# Interface mutations in a minibinder against a CaMKII association-domain protein

A tryptophan on one of the target's strands marks the end of a long, largely aromatic binding surface. The target is a calcium/calmodulin-dependent protein kinase II association-domain-containing protein from Escherichia coli, and the design is a 94-residue minibinder. All structures here are predictions, and every binding outcome is inferred from them without measurement.

Target sequence: MVSENYLSDAVLLPTVSNKARLTDAERVDYFEHFLAKKPTGKIDMRTIRLGCNKAIDTGTYTFTFADKSTVSARYTFTYAWDGKEWKISTHHSSAMPEG

Starting design: GPSRDEIIQLLGFMSLVLLFLEEMIAAAEEDDDADEDEVEELKQFRSLFRRNASKGAREFLRSTGFSFSSSSDGSNMTFTSDDLLKLMKALAKQ

Predicted starting complex, target first:
Amino acid sequence: MVSENYLSDAVLLPTVSNKARLTDAERVDYFEHFLAKKPTGKIDMRTIRLGCNKAIDTGTYTFTFADKSTVSARYTFTYAWDGKEWKISTHHSSAMPEG
Amino acid sequence: GPSRDEIIQLLGFMSLVLLFLEEMIAAAEEDDDADEDEVEELKQFRSLFRRNASKGAREFLRSTGFSFSSSSDGSNMTFTSDDLLKLMKALAKQ
């Protein structure tokens, strides 16, 4: 038995399987199990400053799990226009203190 | 070309998707019942979305009719697990 991408012991720890490609049906079913927990994300407040070829999005967001627990964070994304499309440039997030 | 408000809504949507994915991946990594392959697929989707963010977001919005309505700053924008599933399906078909 030969796996094309199972080549060495270097693939030992939480390592991406090069051949672990689920079919579309398996992917949908597997994610539907996880998504059935009905997580929701919401931007609570934000400021987007758009310049000519750069942008900054800063704010807070809240992620809610089906069991009503939440995670909140402050975030910053910066974006740059490369002449053709907007690209994500930097991202920083930090968890807000537990409330 | 797109208006200033359309660009702001697009960028705000991209940010929200990435934040949602980060929290889903973190939760999946802590879930004893989560399959390692599921976590990897989420991470691969995050990478796919990051590489194609503006094009992927535009295609998702075009194909699903998800509306950029309301305020220019995108406050109170919400993204649900159903929205993520639709996004995954849309990008998997490209």

Binder helix 1 runs from target L50 and W86, across Y79 and F77, to Y61 and F63. Helices 2 and 3 meet the target helix bearing F31 and F34, and the far end of helix 2 returns toward target W86. A binder loop pairs with the target backbone at G41 and I43. Mutations always refer to the binder. Each variant is made from the running best, initially the starting design, and compared with it.

## Helix 2 and the aromatic surface around target Y61 and F63

A53G removes a methyl group in helix 2 that only grazes target I88. Computed binding goes up, and the variant becomes the running best. The glycine has no steady contact with the target, so direct contacts do not explain the gain, although losing the methyl may let this end of the helix settle differently.

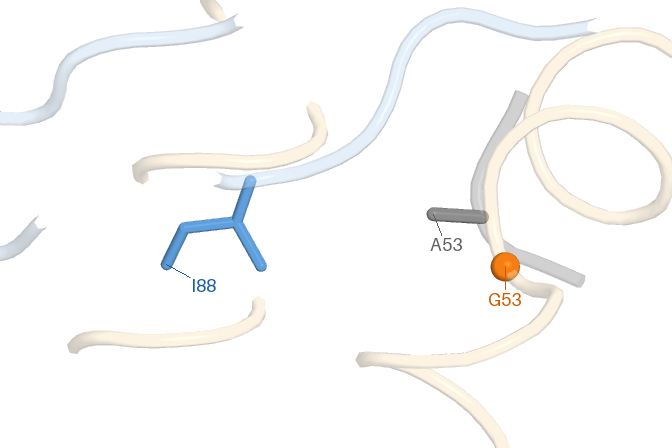
A53G is shown with the old side chain in gray, the new residue in orange and target I88 in blue. Throughout, dashed lines are the polar contacts of just the one model drawn; the text follows the consensus of the predictions, so the two can differ.

F20Y+K89P alters a helix 1 ring lying against target P39, T40, G41 and F63, and a helix 3 lysine that brushes target V28. Predicted binding is about the same, and neither mutation is kept. The tyrosine retains most of the packing and hydrogen bonds to the backbone of target P39, while the proline meets target R27. Binder E41 trades its salt bridge with R27 for a hydrogen bond to target S17, so gains and losses may cancel.

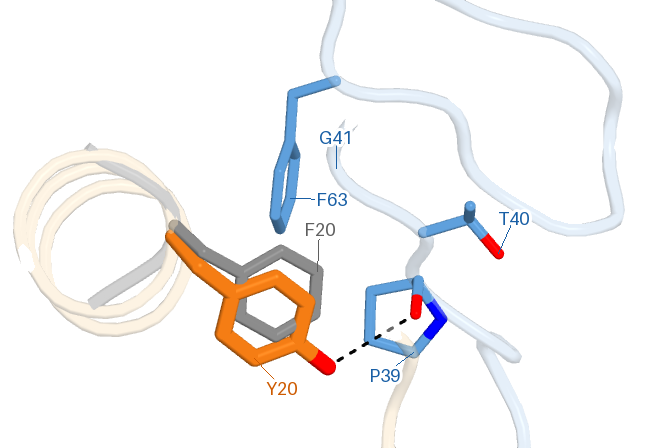
F20Y is shown beside target P39, T40, G41 and F63.

L19F+E38D enlarges a helix 1 leucine seated among target Y61, Y75 and F77, and shortens a helix 2 glutamate resting on target Y30 and F34. The variant is a poorer predicted binder and is dropped. The phenylalanine loses target Y75 and reaches G41 and I43, while the aspartate hydrogen bonds to the backbone of target Y30 but leaves F34. Binder E41 also loses target F31. Disturbed aromatic packing is a plausible cause, and either mutation could be responsible.

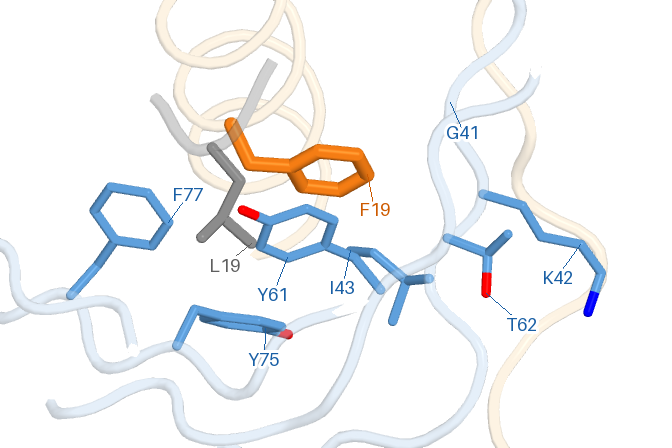
L19F appears among target residues including G41, I43, Y61, Y75 and F77.

D33Q+R51S neutralizes a loop aspartate with no lasting target contact and a helix 2 arginine at the fringe of target E85 and K87. Computed binding holds level, and the running best stands. The glutamine remains free of the target and the serine only skims K87, suggesting that neither charge contributes much.

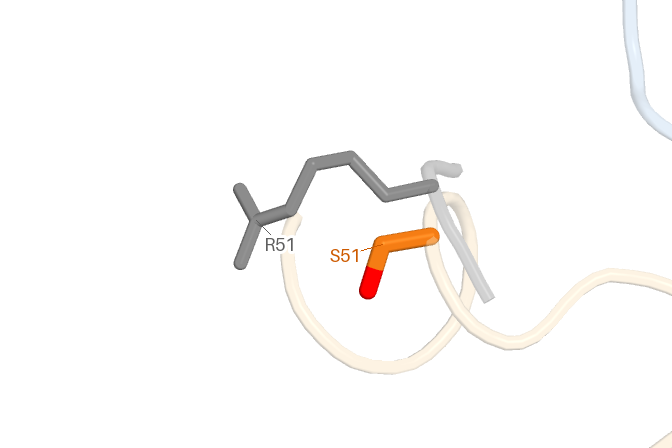
R51S is shown with no target residue near enough to be drawn.

M88Y replaces a helix 3 methionine that has no steady target partner in the running best. By the model, the variant is about as likely to bind, and it is not retained. The tyrosine lies against target R27, V28 and F31, and binder F45 also reaches F31, but binder L85 loses V28. Packing here may simply be redistributed.

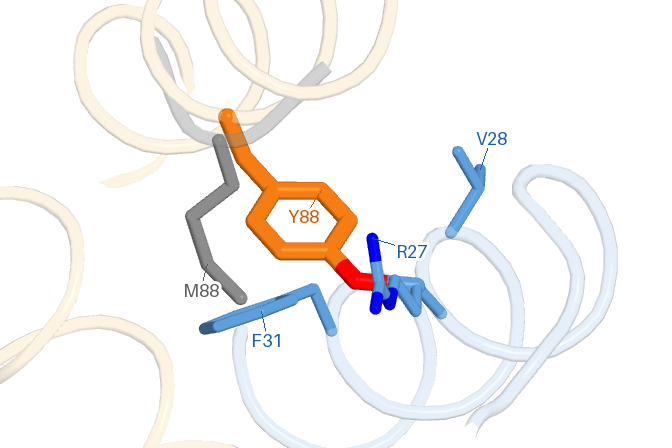
M88Y is shown near target R27, V28 and F31, with the old binder laid onto the new pose.

## The edges of the site at target W86 and P39

I7T puts a smaller, more polar residue in place of a helix 1 isoleucine that contacts target L50 and W86. There is no clear predicted gain or loss, and isoleucine stays. Threonine touches the same partners, probably because its branched side chain preserves enough of the original shape.

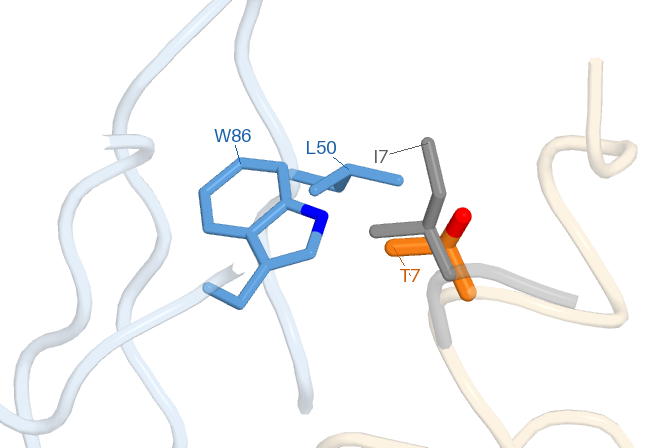
I7T is drawn next to target L50 and W86.

K55R exchanges one positive side chain for another in helix 2, where the lysine lightly touches target E85. Computed binding is essentially unchanged, so the running best remains. The arginine rests against E85 and hydrogen bonds to it through its own backbone, but this peripheral contact seems to add little.

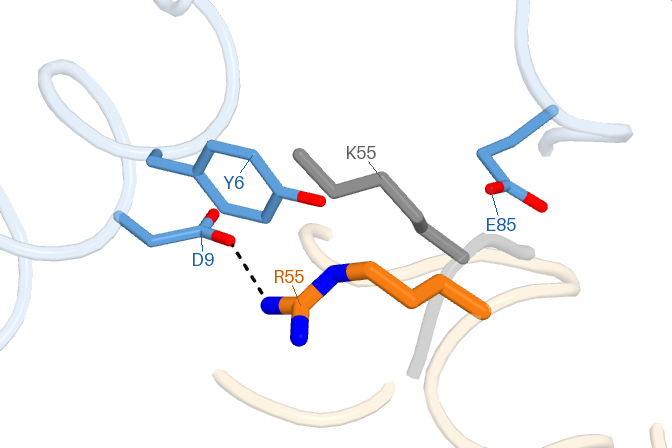
K55R is shown with target Y6, D9 and E85.

F20W+K89E enlarges the ring that sits against target P39, T40, G41 and F63, and reverses the charge of the lysine near target V28. The modelled interface deteriorates, and both mutations are discarded. The tryptophan keeps only F63, and the glutamate has no steady partner. The pose shifts: binder S81 loses its backbone hydrogen bond with target P39, and the pairing with target G41 passes from binder F79 to M77. Since tyrosine fits at position 20, the larger indole may be too bulky, although K89E could contribute.

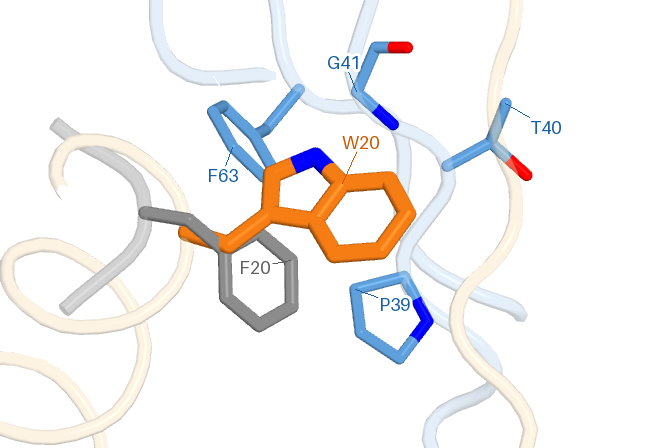
F20W appears with target P39, T40, G41 and F63.

## The target strands bearing F77, Y79 and I88

M14L+N52Q changes a helix 1 methionine lying on target Y79 and a helix 2 asparagine in marginal contact with target E85 and K87. The variant is a comparable predicted binder and is not carried forward. Both new residues keep the old partners, while binder R51 and N76 gain hydrogen bonds to target K87 and K42, respectively. Leucine appears to be an adequate nonpolar substitute against Y79.

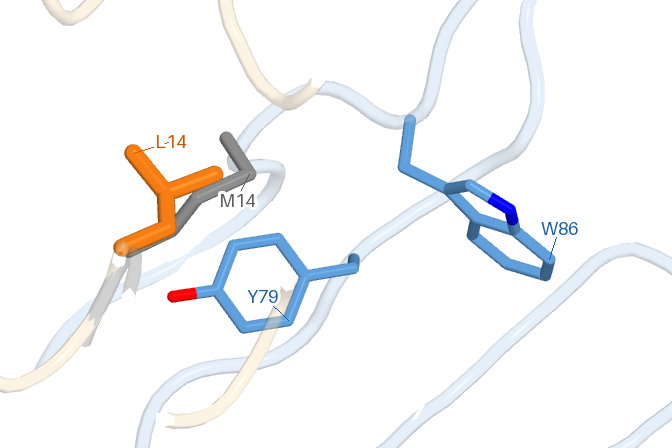
M14L is shown beside target Y79 and W86.

R50I replaces a helix 2 arginine that leans on target I88. Predicted binding hardly moves, and arginine is retained. Isoleucine also contacts I88, which suggests that in this design the position mainly supplies nonpolar surface, as the aliphatic stem of arginine can.

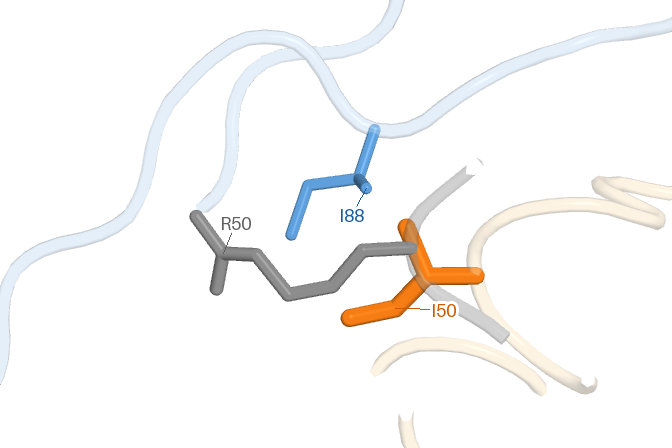
R50I is drawn against target I88.

L11I+F68D alters a helix 1 leucine set against target Y79 and W86, and a loop phenylalanine that just reaches target R46. Computed binding stays about level, and neither mutation is adopted. The isoleucine keeps both aromatic partners and adds target I48, whereas the aspartate makes no steady contact despite the arginine's opposite charge. An aliphatic residue of the same size seems acceptable at position 11.

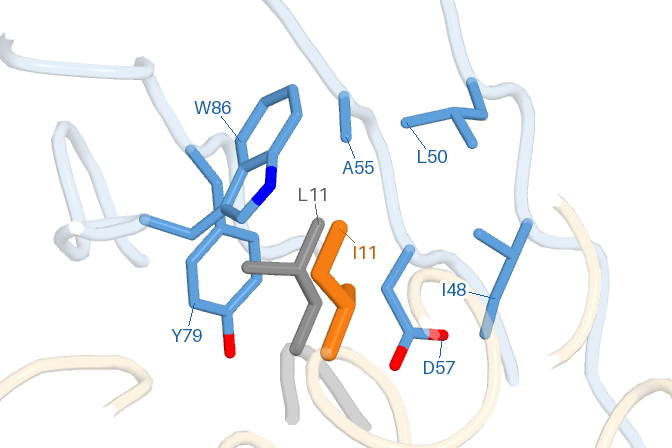
L11I appears among target I48, L50, A55, D57, Y79 and W86.

L18F+D82S enlarges a helix 1 leucine that contacts target F77 and I88, and removes a helix 3 charge at the margin of target L35. The result is a predicted gain, and both mutations join A53G in the running best. The phenylalanine keeps F77 and I88 and extends to target H91, while the serine remains marginal. Binder R50 now hydrogen bonds to target H91 and the S89 backbone, and binder F68 meets target I43. A ring that fills space beside F77 and H91 is the likelier explanation, but no variant separates it from D82S.

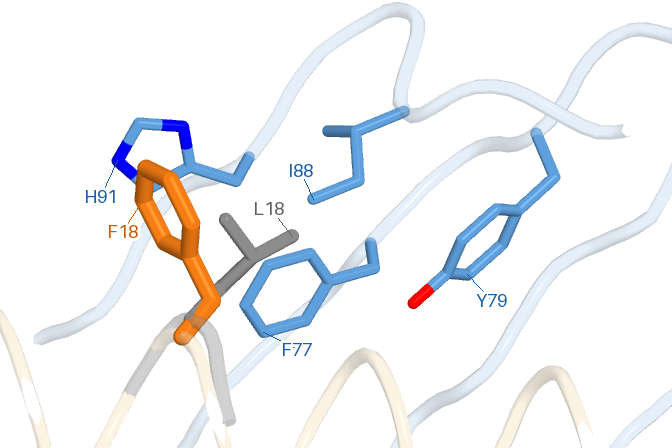
L18F is shown with target F77, Y79, I88 and H91.

L11Y+T78V replaces the leucine on target Y79 and W86 with an aromatic residue, and removes the hydroxyl from a loop threonine on target T40. Computed binding goes down sharply, and the variant is rejected. The tyrosine adds contacts with target I48, L50 and A55, and the valine adds target K42. However, binder R4 loses its hydrogen bond to the L50 backbone, and binder I7 comes away from W86. The ring may crowd its neighbors off the target in a space that suits leucine or isoleucine, though an effect of T78V cannot be excluded.

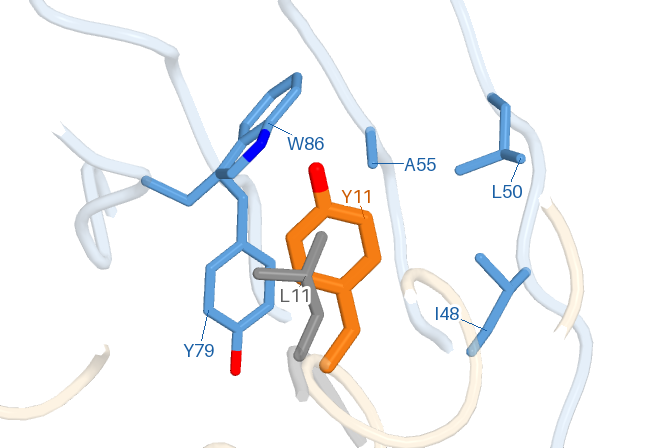
L11Y is drawn among target I48, L50, A55, Y79 and W86.

## The target-facing sides of helices 1 and 2

Q44E adds a negative charge in helix 2, where the glutamine makes glancing contact with target N18. The model finds binding about equally likely, and glutamine stays. The glutamate has no persistent target contact, consistent with a position outside the main interface.

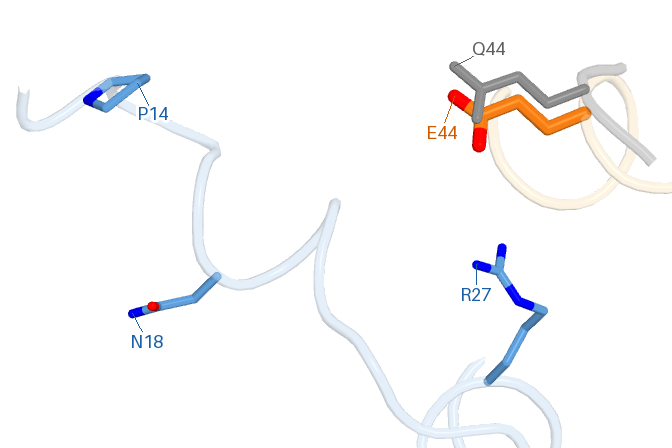
Q44E is shown near target P14, N18 and R27.

M14R introduces a positive charge in place of the methionine on target Y79. This variant is less likely to bind, by the model, and is set aside. The arginine leaves Y79 and hydrogen bonds to the backbone of target W86. Binder S54 loses its hydrogen bond to target E85, and binder F68 loses target I43 and R46. Given that leucine is tolerated, the new polar contact probably fails to compensate for the lost nonpolar cover of Y79.

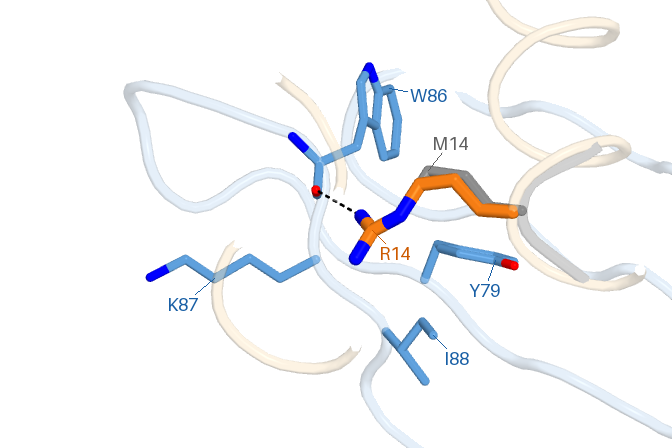
M14R appears beside target Y79, W86, K87 and I88.

R51L replaces a helix 2 arginine whose backbone hydrogen bonds to target K87 in the running best. Predicted binding is much as before, and the mutation is not kept. Leucine preserves that bond, as expected for a main-chain interaction. Together with the earlier serine variant, this suggests that the side chain matters little here.

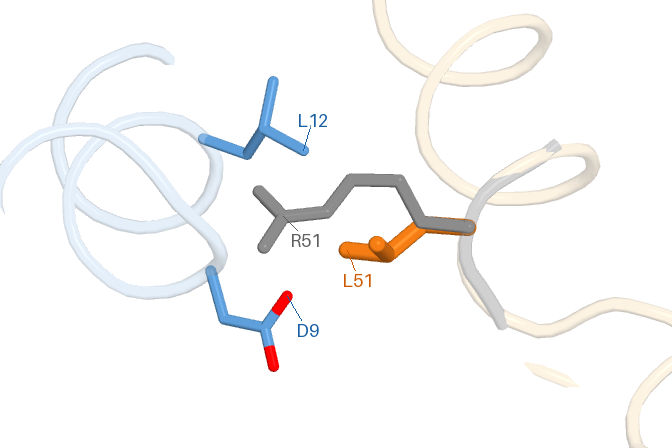
R51L is shown with target D9 and L12.

L19D places a carboxylate where leucine sits among target Y61, Y75 and F77. A predicted loss follows, and leucine is retained. The aspartate keeps Y61 and F77 and hydrogen bonds to target H91, but loses Y75. Nearby, binder F20 loses target T40 and G41, and binder M24 loses target F63. Burying a charge among aromatic rings probably costs more than the hydrogen bond returns.

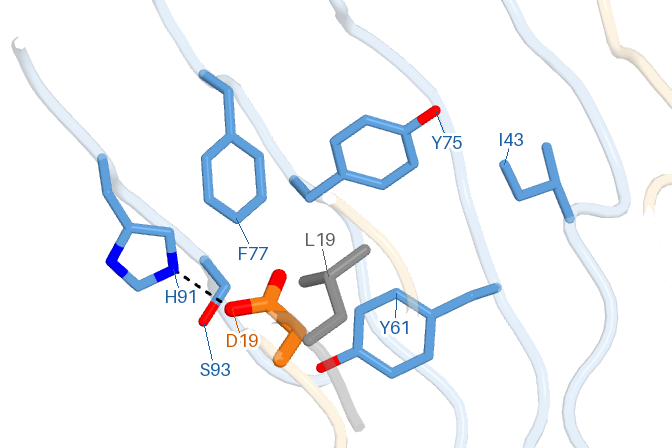
L19D is drawn among target I43, Y61, Y75, F77, H91 and S93.

I7F+M14V enlarges the isoleucine on target L50 and W86 and shortens the methionine on target Y79. The variant is a far poorer predicted binder, and the running best is unchanged. Both new residues keep those partners, and the valine adds target I88. Yet binder R4 loses its hydrogen bond to the L50 backbone, and binder L11 loses W86. The resemblance to L11Y+T78V suggests crowding at the start of helix 1, but valine also favors helices less than methionine or leucine does, and the two effects cannot be separated.

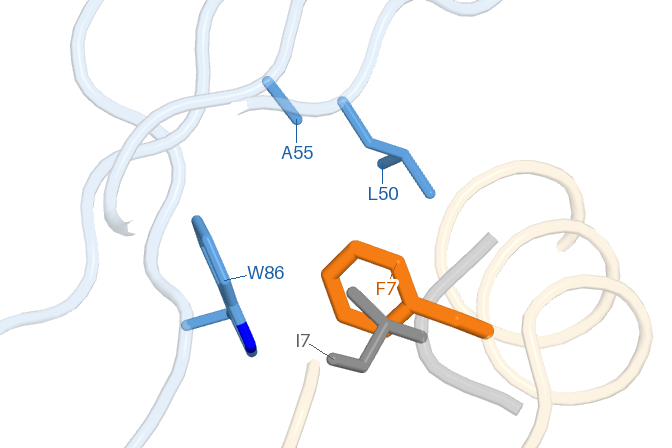
I7F is shown beside target L50, A55 and W86.

## The interface as a whole

The overall best design carries A53G+L18F+D82S. It is a far better predicted binder than the starting design, and its interface is modelled with confidence.

Final design: GPSRDEIIQLLGFMSLVFLFLEEMIAAAEEDDDADEDEVEELKQFRSLFRRNGSKGAREFLRSTGFSFSSSSDGSNMTFTSSDLLKLMKALAKQ

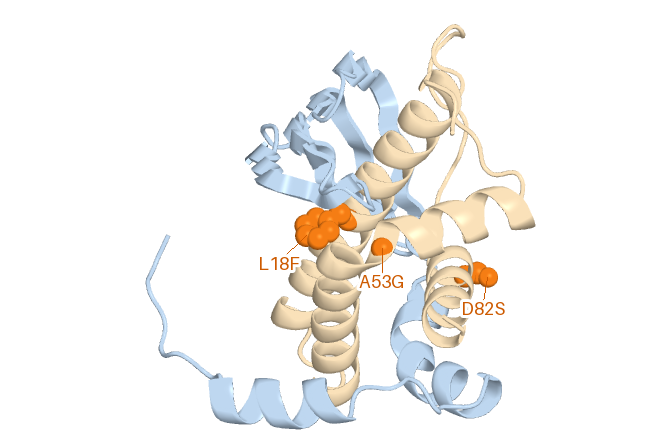
The final complex is shown with the target in pale blue, the binder in pale orange and the side chains that differ from the start as orange spheres.

The predictions favor a closely fitted, mostly nonpolar helix 1 along the target's aromatic strands. Binder positions 7, 11 and 14 suit side chains of moderate size around target L50, Y79 and W86: isoleucine or threonine at 7, leucine or isoleucine at 11, and methionine or leucine at 14. Leucine is the best residue tried at 19, and position 20 accepts phenylalanine or tyrosine. Phenylalanine at 18, reaching target H91, is favored in combination with serine at 82, and glycine is preferred to alanine at 53.

Polar contacts frame this packing in the final model. Binder S15 hydrogen bonds to target D57 and Y79, binder R4 to the target L50 backbone, and binder R50 to target S89 and H91. Binder D31 and E41 form salt bridges with target K37 and R27, while the backbones of binder F79 and S81 pair with target G41 and P39. Extra contacts at binder positions 55 and 88 bring no clear predicted benefit.

The predictions argue against arginine at 14 and aspartate at 19, and by inference against charge on these nonpolar contacts. With less certainty, because the mutations come in pairs, they also disfavor aromatic rings at 7, 11 and 19, valine at 14 and tryptophan at 20. Added bulk appears to be favored only where it fills available space and leaves the neighboring contacts in place.